# Minibinder mutations against a Bifidobacterium IrrE-like protein

The target was an IrrE N-terminal-like domain-containing protein from Bifidobacterium. Its site comprised the edge and face of a β-sheet, together with neighboring loops and helices.

Target sequence, possibly one domain of the protein: MVAVLPVSAHLNYGPMRMLLYEVAPGLTVGSAILAGDLHGVYDLLHDTIVIDRTMTYTRKRCTLVHELVHHAYGDRGHQREHRCRIVTARLLIDEQEYASAETMYEGDPWLMADELNVTVQIVLDYREWLNERGR

Starting 66-residue minibinder: GRRSVVLDKFPIEEYTDDDGNHVRIFEFIAPNPDDPNDRYVYKLTIKQDSDGDLDVEVSILRKVEN

At the start, binder R3, V5 and L7 paired backbone to backbone with the target edge from H39 to L44. Binder L44, L54, V56 and V58 covered a largely nonpolar surface, while binder E14 and R24 met a polar patch of target D43, H46 and T48.

All structures and effects were computed by a predictive model, and none was confirmed by experiment. Each trial mutated the template, meaning the best binder so far, and was compared with it.

Trial 1. S4K, V5M and L44W were combined. S4 had only grazed the target, V5 had paired with its edge and touched target L38, and binder L44 had rested on target V41. The set was computed to be unfavorable and was dropped. No reliable pose emerged; the larger side chains may have crowded the paired strands.

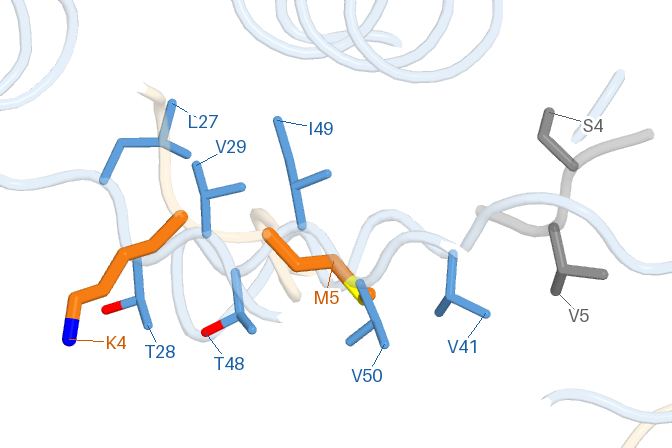
V5M and S4K, overlaid on the earlier pose near target V41, T48 and V50, with old side chains gray, new ones orange and target residues blue. Only one of the repeated predictions is pictured each time, with dashes for its possible hydrogen bonds; only those that persist from model to model count as bonds in the text.

Trial 2. L7Y replaced a leucine lying against target V41 and D43, and G52N a glycine just reaching target T28. The variant was predicted to bind more weakly, so the template stayed. It could not be placed with confidence, perhaps because tyrosine was too bulky for the leucine's space.

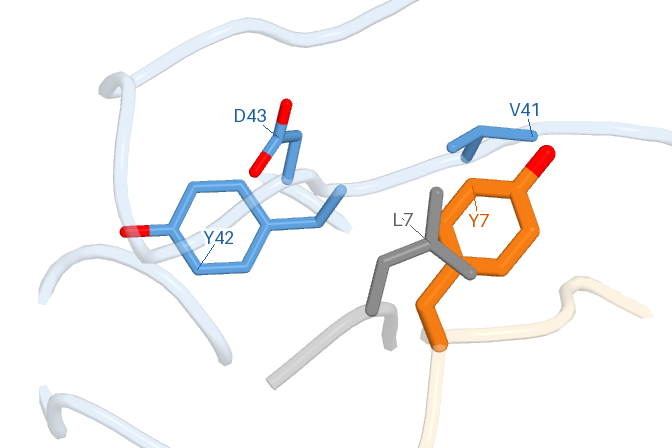
L7Y beside target V41, Y42 and D43.

Trial 3. R2M changed an arginine salt-bridged to target D37, and L54N a leucine covering target T28, G30 and T48. Inferior by the score, the pair was discarded. Its pose was uncertain, and losing either the charge or the nonpolar cover could have been responsible.

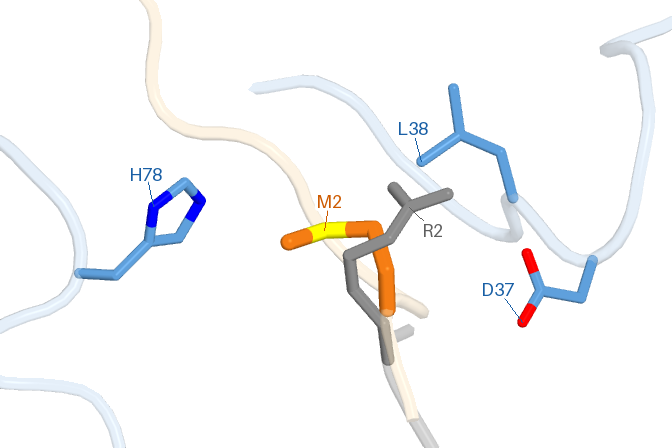
R2M near target D37, L38 and H78.

Trial 4. D8W came with R24L. D8 had contacted target R76 and G77, while R24 had formed a salt bridge with target D43 and touched target H46 and T48. The mutations were predicted to destabilize the complex and were not kept. No dependable pose was found. Leucine cannot supply arginine's polar bonds, a plausible cost that was not tested alone.

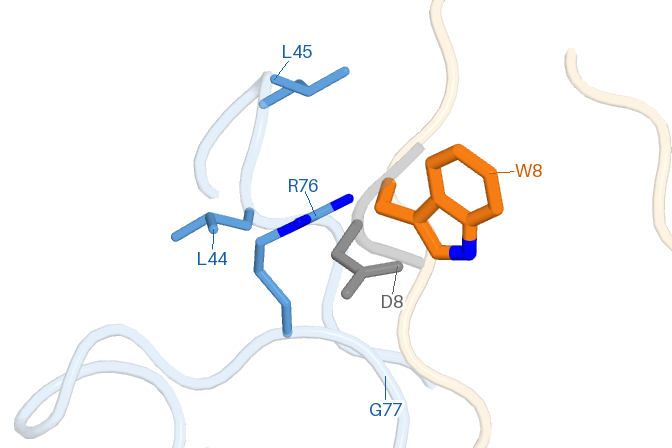
D8W near target L44, L45, R76 and G77.

Trial 5. D8R reversed the charge beside target R76 and G77, and K9F replaced a lysine that brushed target L45. The pair was predicted to stabilize the complex and entered the template. R8 formed a salt bridge with target E67 and hydrogen bonds to the backbone of target D75 and G77. F9 lay on target V41 and took over L7's pairing with target Y42 and L44, as the strand slid by two residues. Either the charge match or the new packing may have helped.

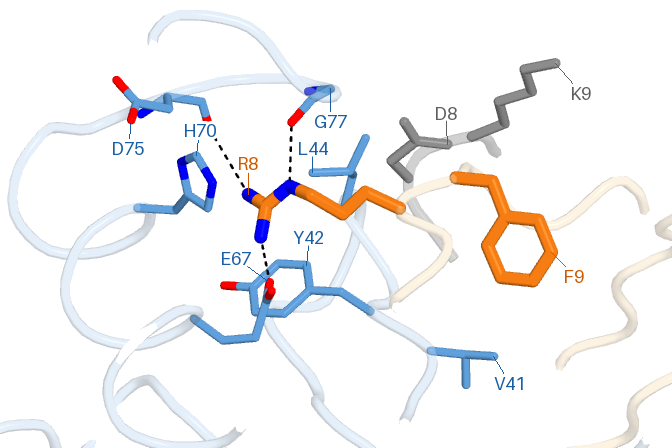
D8R and K9F near target V41, Y42, E67 and D75, with the old binder overlaid on the new pose.

Trial 6. S4T altered a serine with no consistent partner, and L44R the binder leucine on target V41. This variant was predicted to bind far more weakly and was set aside. It gave no trustworthy pose, and placing a charge against valine was the likelier problem.

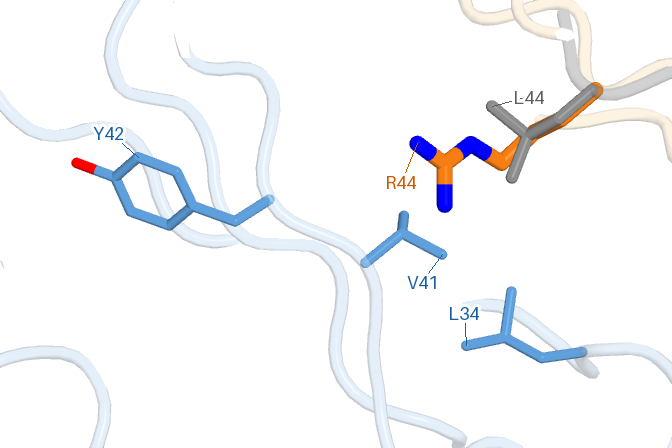
L44R, overlaid on the earlier pose near target L34, V41 and Y42.

Trial 7. F10P alone replaced a ring resting on target L44 and L45. It was computed to be strongly unfavorable, and the template was unchanged. The binder's placement became uncertain. In this template, proline may have distorted the backbone next to the paired F9.

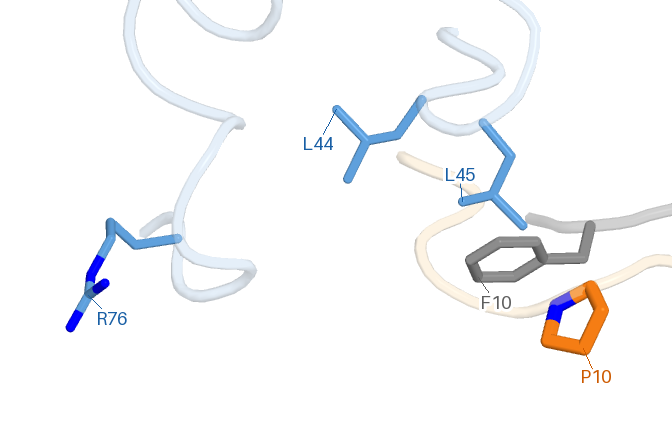
F10P near target L44, L45 and R76.

Trial 8. L7F enlarged a leucine that now touched target L38 and paired with target G40 and Y42, while E14D shortened a glutamate hydrogen-bonded to target H46. The result was far inferior by the score and was dropped. Without a reliable pose, crowding by the ring and the acid's shorter reach both remained possible causes.

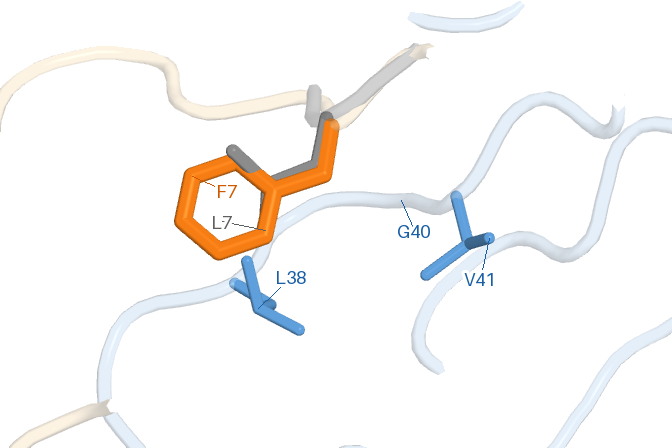
L7F beside target L38, G40 and V41.

Trial 9. R2S and V6A trimmed two side chains. R2 had made a backbone hydrogen bond to target Q121, and V6 had sat against target H39, G40, V41 and E67. Weaker binding was predicted, and neither was kept. S2 had no stable contact and A6 retained only target G40 and E67, suggesting a cost from thinner packing.

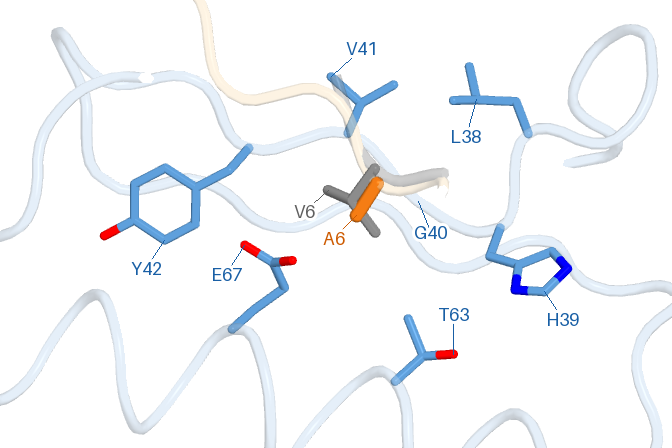
V6A among target H39, G40, V41 and E67.

Trial 10. R2P and E14Y changed the residues hydrogen-bonded to target Q121 and H46, respectively. The variant was superior by the score and became the template. P2 found no lasting partner, while Y14 leaned on target L45. That nonpolar contact or a stiffer N-terminus could have explained the gain.

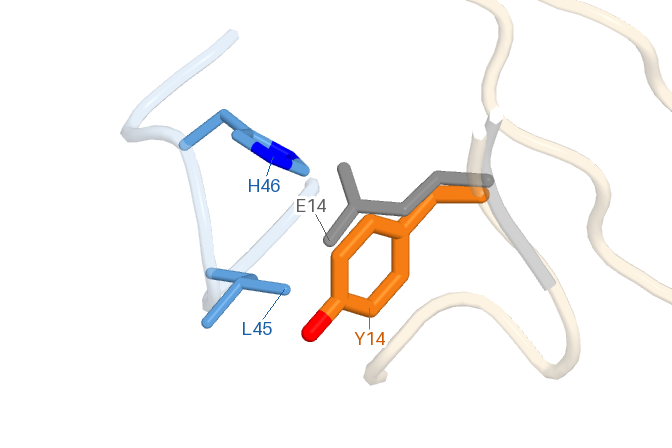
E14Y beside target L45 and H46.

Trial 11. F10P, Y14E and V58S were made together. F10 had rested on target L44 and L45, Y14 on target L45, and V58 had skimmed target I33 to A35. The variant was predicted to bind more tightly, and all three were carried forward. S58 hydrogen-bonded to the backbone of target I33 and A35, E14 regained target H46, and P10 only grazed target L45. The pose shifted, restoring the original strand pairing. With F9 no longer paired, proline may have been easier to accommodate than in trial 7, and serine's hydroxyl probably suited the exposed loop backbone.

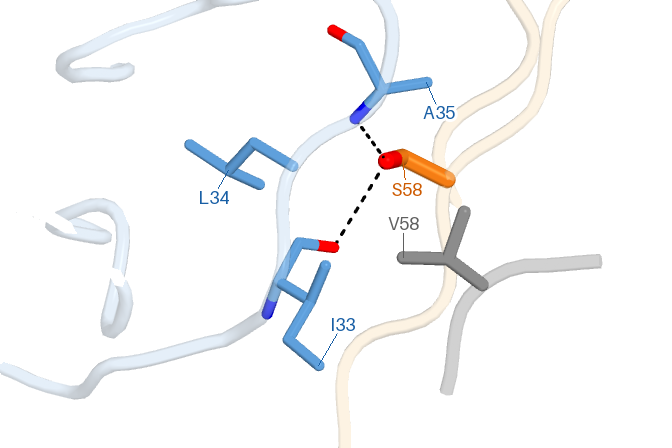
V58S beside target I33, L34 and A35.

Trial 12. R3H, V5I and F28L altered an arginine against target D37 and H39, a valine paired with target G40 and Y42, and a ring on target L38. They were predicted to destabilize the complex greatly and were discarded. H3 and I5 preserved the pairing and I5 reached target L38, but L28 lost steady contact. The missing ring was a possible cause, though not an isolated one.

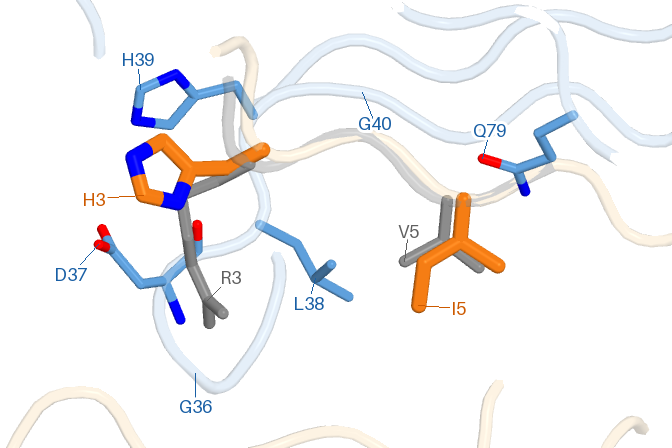
R3H and V5I near target D37, L38, H39 and G40.

Trial 13. Y42E replaced the binder tyrosine covering target A35 and L38, and I46L a residue in marginal contact with target D43 and V50. The pair was computed to be highly unfavorable, leaving the template as it was. E42 held no contact and L46 remained peripheral. An acid was probably a poor substitute for a ring on this nonpolar patch.

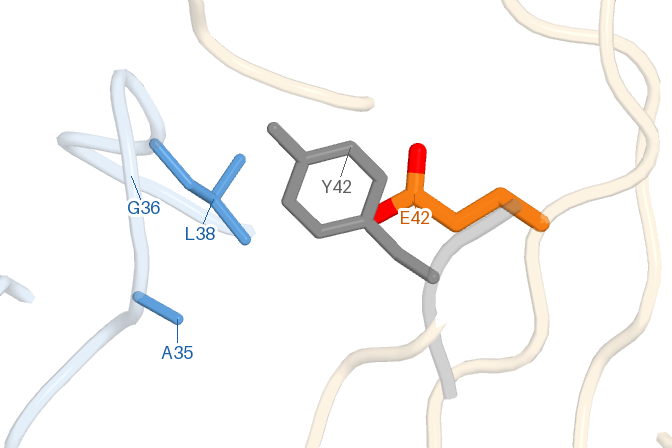
Y42E near target A35, G36 and L38.

Trial 14. F26Y added a hydroxyl to the ring on target D43, and Q48H changed a residue lightly touching target T28. The variant was about level by the score and was not adopted. Y26 hydrogen-bonded to target D43 and H46, while H48 stayed marginal. The new bonds may only have repaid the cost of displacing water.

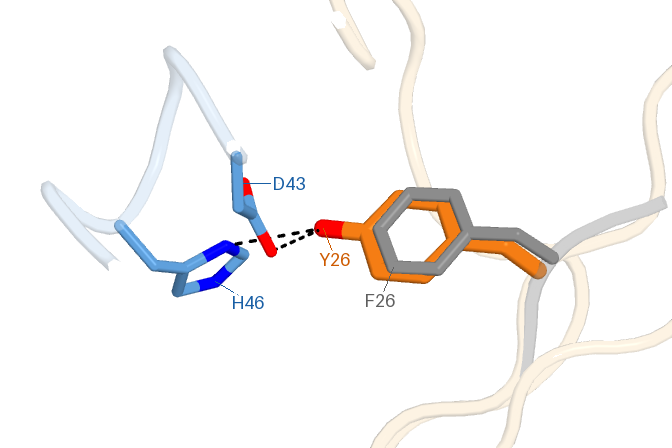
F26Y beside target D43 and H46.

Trial 15. F28W alone enlarged the ring on target L38. It was predicted to stabilize the complex and joined the template. W28 kept the same partner, binder V5 gained contact with target V41, and binder Y42 lost target A35. The broader indole probably covered the target leucine more fully.

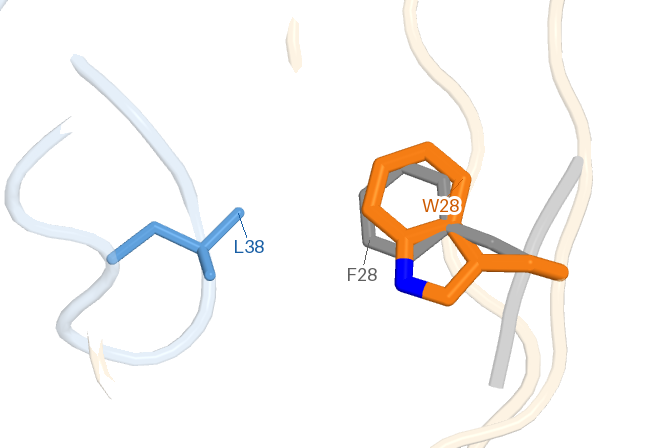
F28W beside target L38.

Trial 16. R3K changed an arginine that touched target H39 and formed a salt bridge with target D37, and F9S a ring just reaching target L45. Predicted binding was essentially unchanged, so the template stood. K3 kept the backbone pairing without the salt bridge, and S9 remained peripheral. Neither original side chain appeared essential in this pose.

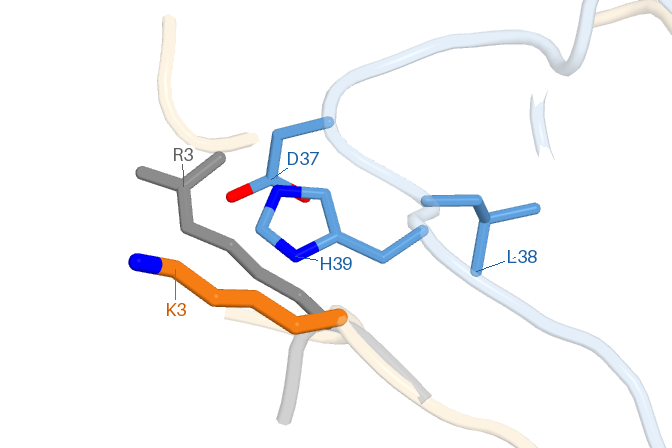
R3K near target D37, L38 and H39.

Trial 17. R3N alone removed the charge facing target D37. The mutation was computed to be roughly neutral and was not retained. N3 still paired with target H39 and G40 and hydrogen-bonded to the backbone of target D37, suggesting that the salt bridge was dispensable.

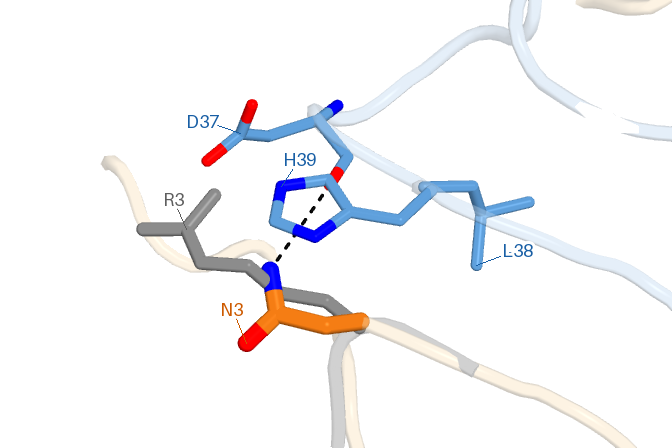
R3N near target D37, L38 and H39.

Trial 18. P2F replaced a proline without a steady partner, and F26R the ring on target D43. The variant was inferior by the score and was dropped. F2 reached target H39, T63 and H66, and R26 formed a salt bridge with target D43, while binder R3 lost its own with target D37. These contacts did not readily explain the decline.

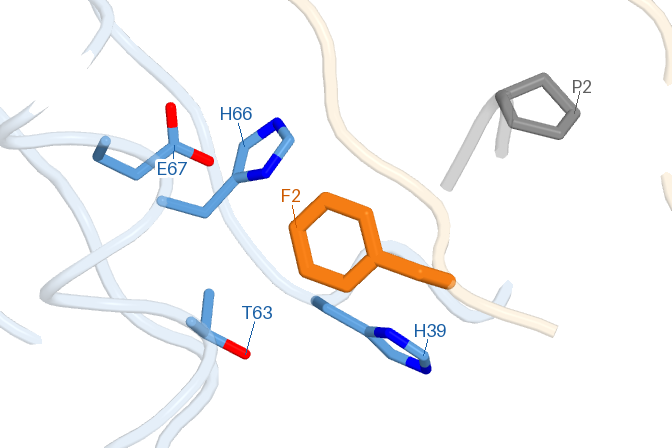
P2F near target H39, T63 and H66, with the old binder overlaid on the new pose.

Trial 19. L7F, R8M and W28Y changed the leucine on target V41, the arginine now salt-bridged to target D75, and the indole on target L38. Much weaker binding was predicted, and none was kept. F7 preserved the leucine's contacts, M8 lay against target R76 and G77, and Y28 touched target L38 and bonded to the backbone of target A35. Binder Y42 slipped off target L38. The lost salt bridge or the rearranged packing may have been responsible.

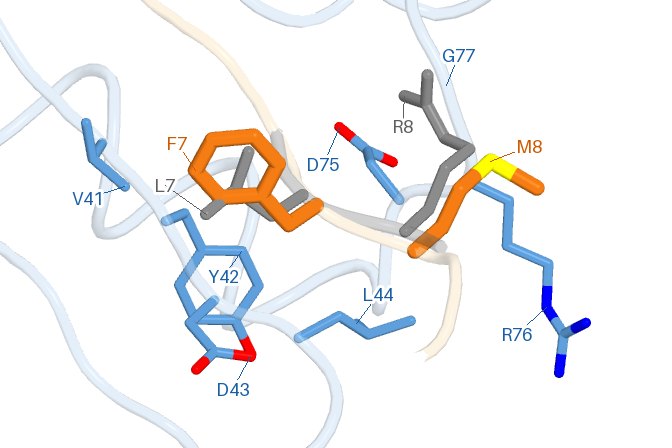
L7F and R8M near target V41, D75, R76 and G77.

The best design was the template from trial 15, which carried R2P, D8R, K9F, F10P, F28W and V58S. It was far superior to the start by the score, and its interface was predicted with confidence.

Final sequence: GPRSVVLRFPPIEEYTDDDGNHVRIFEWIAPNPDDPNDRYVYKLTIKQDSDGDLDVESSILRKVEN

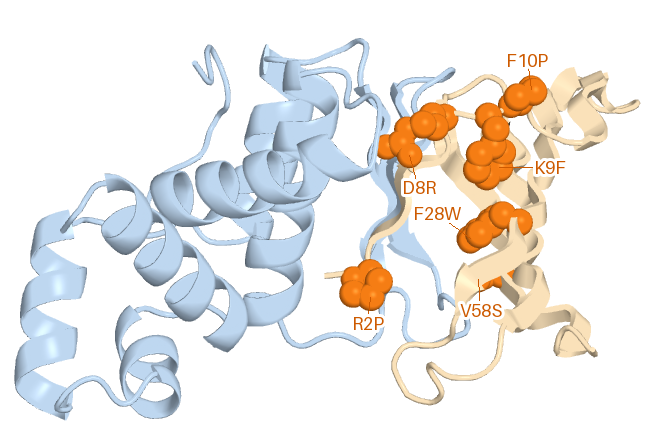
The final complex, with the target pale blue, the binder pale orange and side chains that differ from the start as orange spheres.

Overall, the predictions favored a binder that extended the target's sheet through the backbone of binder positions 3, 5 and 7. Position 3 accepted arginine, lysine or asparagine, whereas every variant with a larger residue at 5 or 7 fared worse, always alongside other mutations. Nonpolar cover came from aromatic binder W28 and Y42 on target L38, and from aliphatic binder L44, L54 and V56 on target V41, T28, A32 and V50. Tryptophan at 28 was the only gain isolated by a single mutation.

Around that core, the favored design placed R8 by target D75, R24 and the F26 ring by target D43, E14 by target H46, and the S58 hydroxyl by the backbone of target A35. Mostly on the evidence of combined mutations, the predictions argued against charges at binder positions 26, 42 and 44, a polar residue at 54, and loss of the ring at 28. They also disfavored proline at 10 while its neighbor was strand-paired, and did not reliably reward extra hydrogen bonds or salt bridges.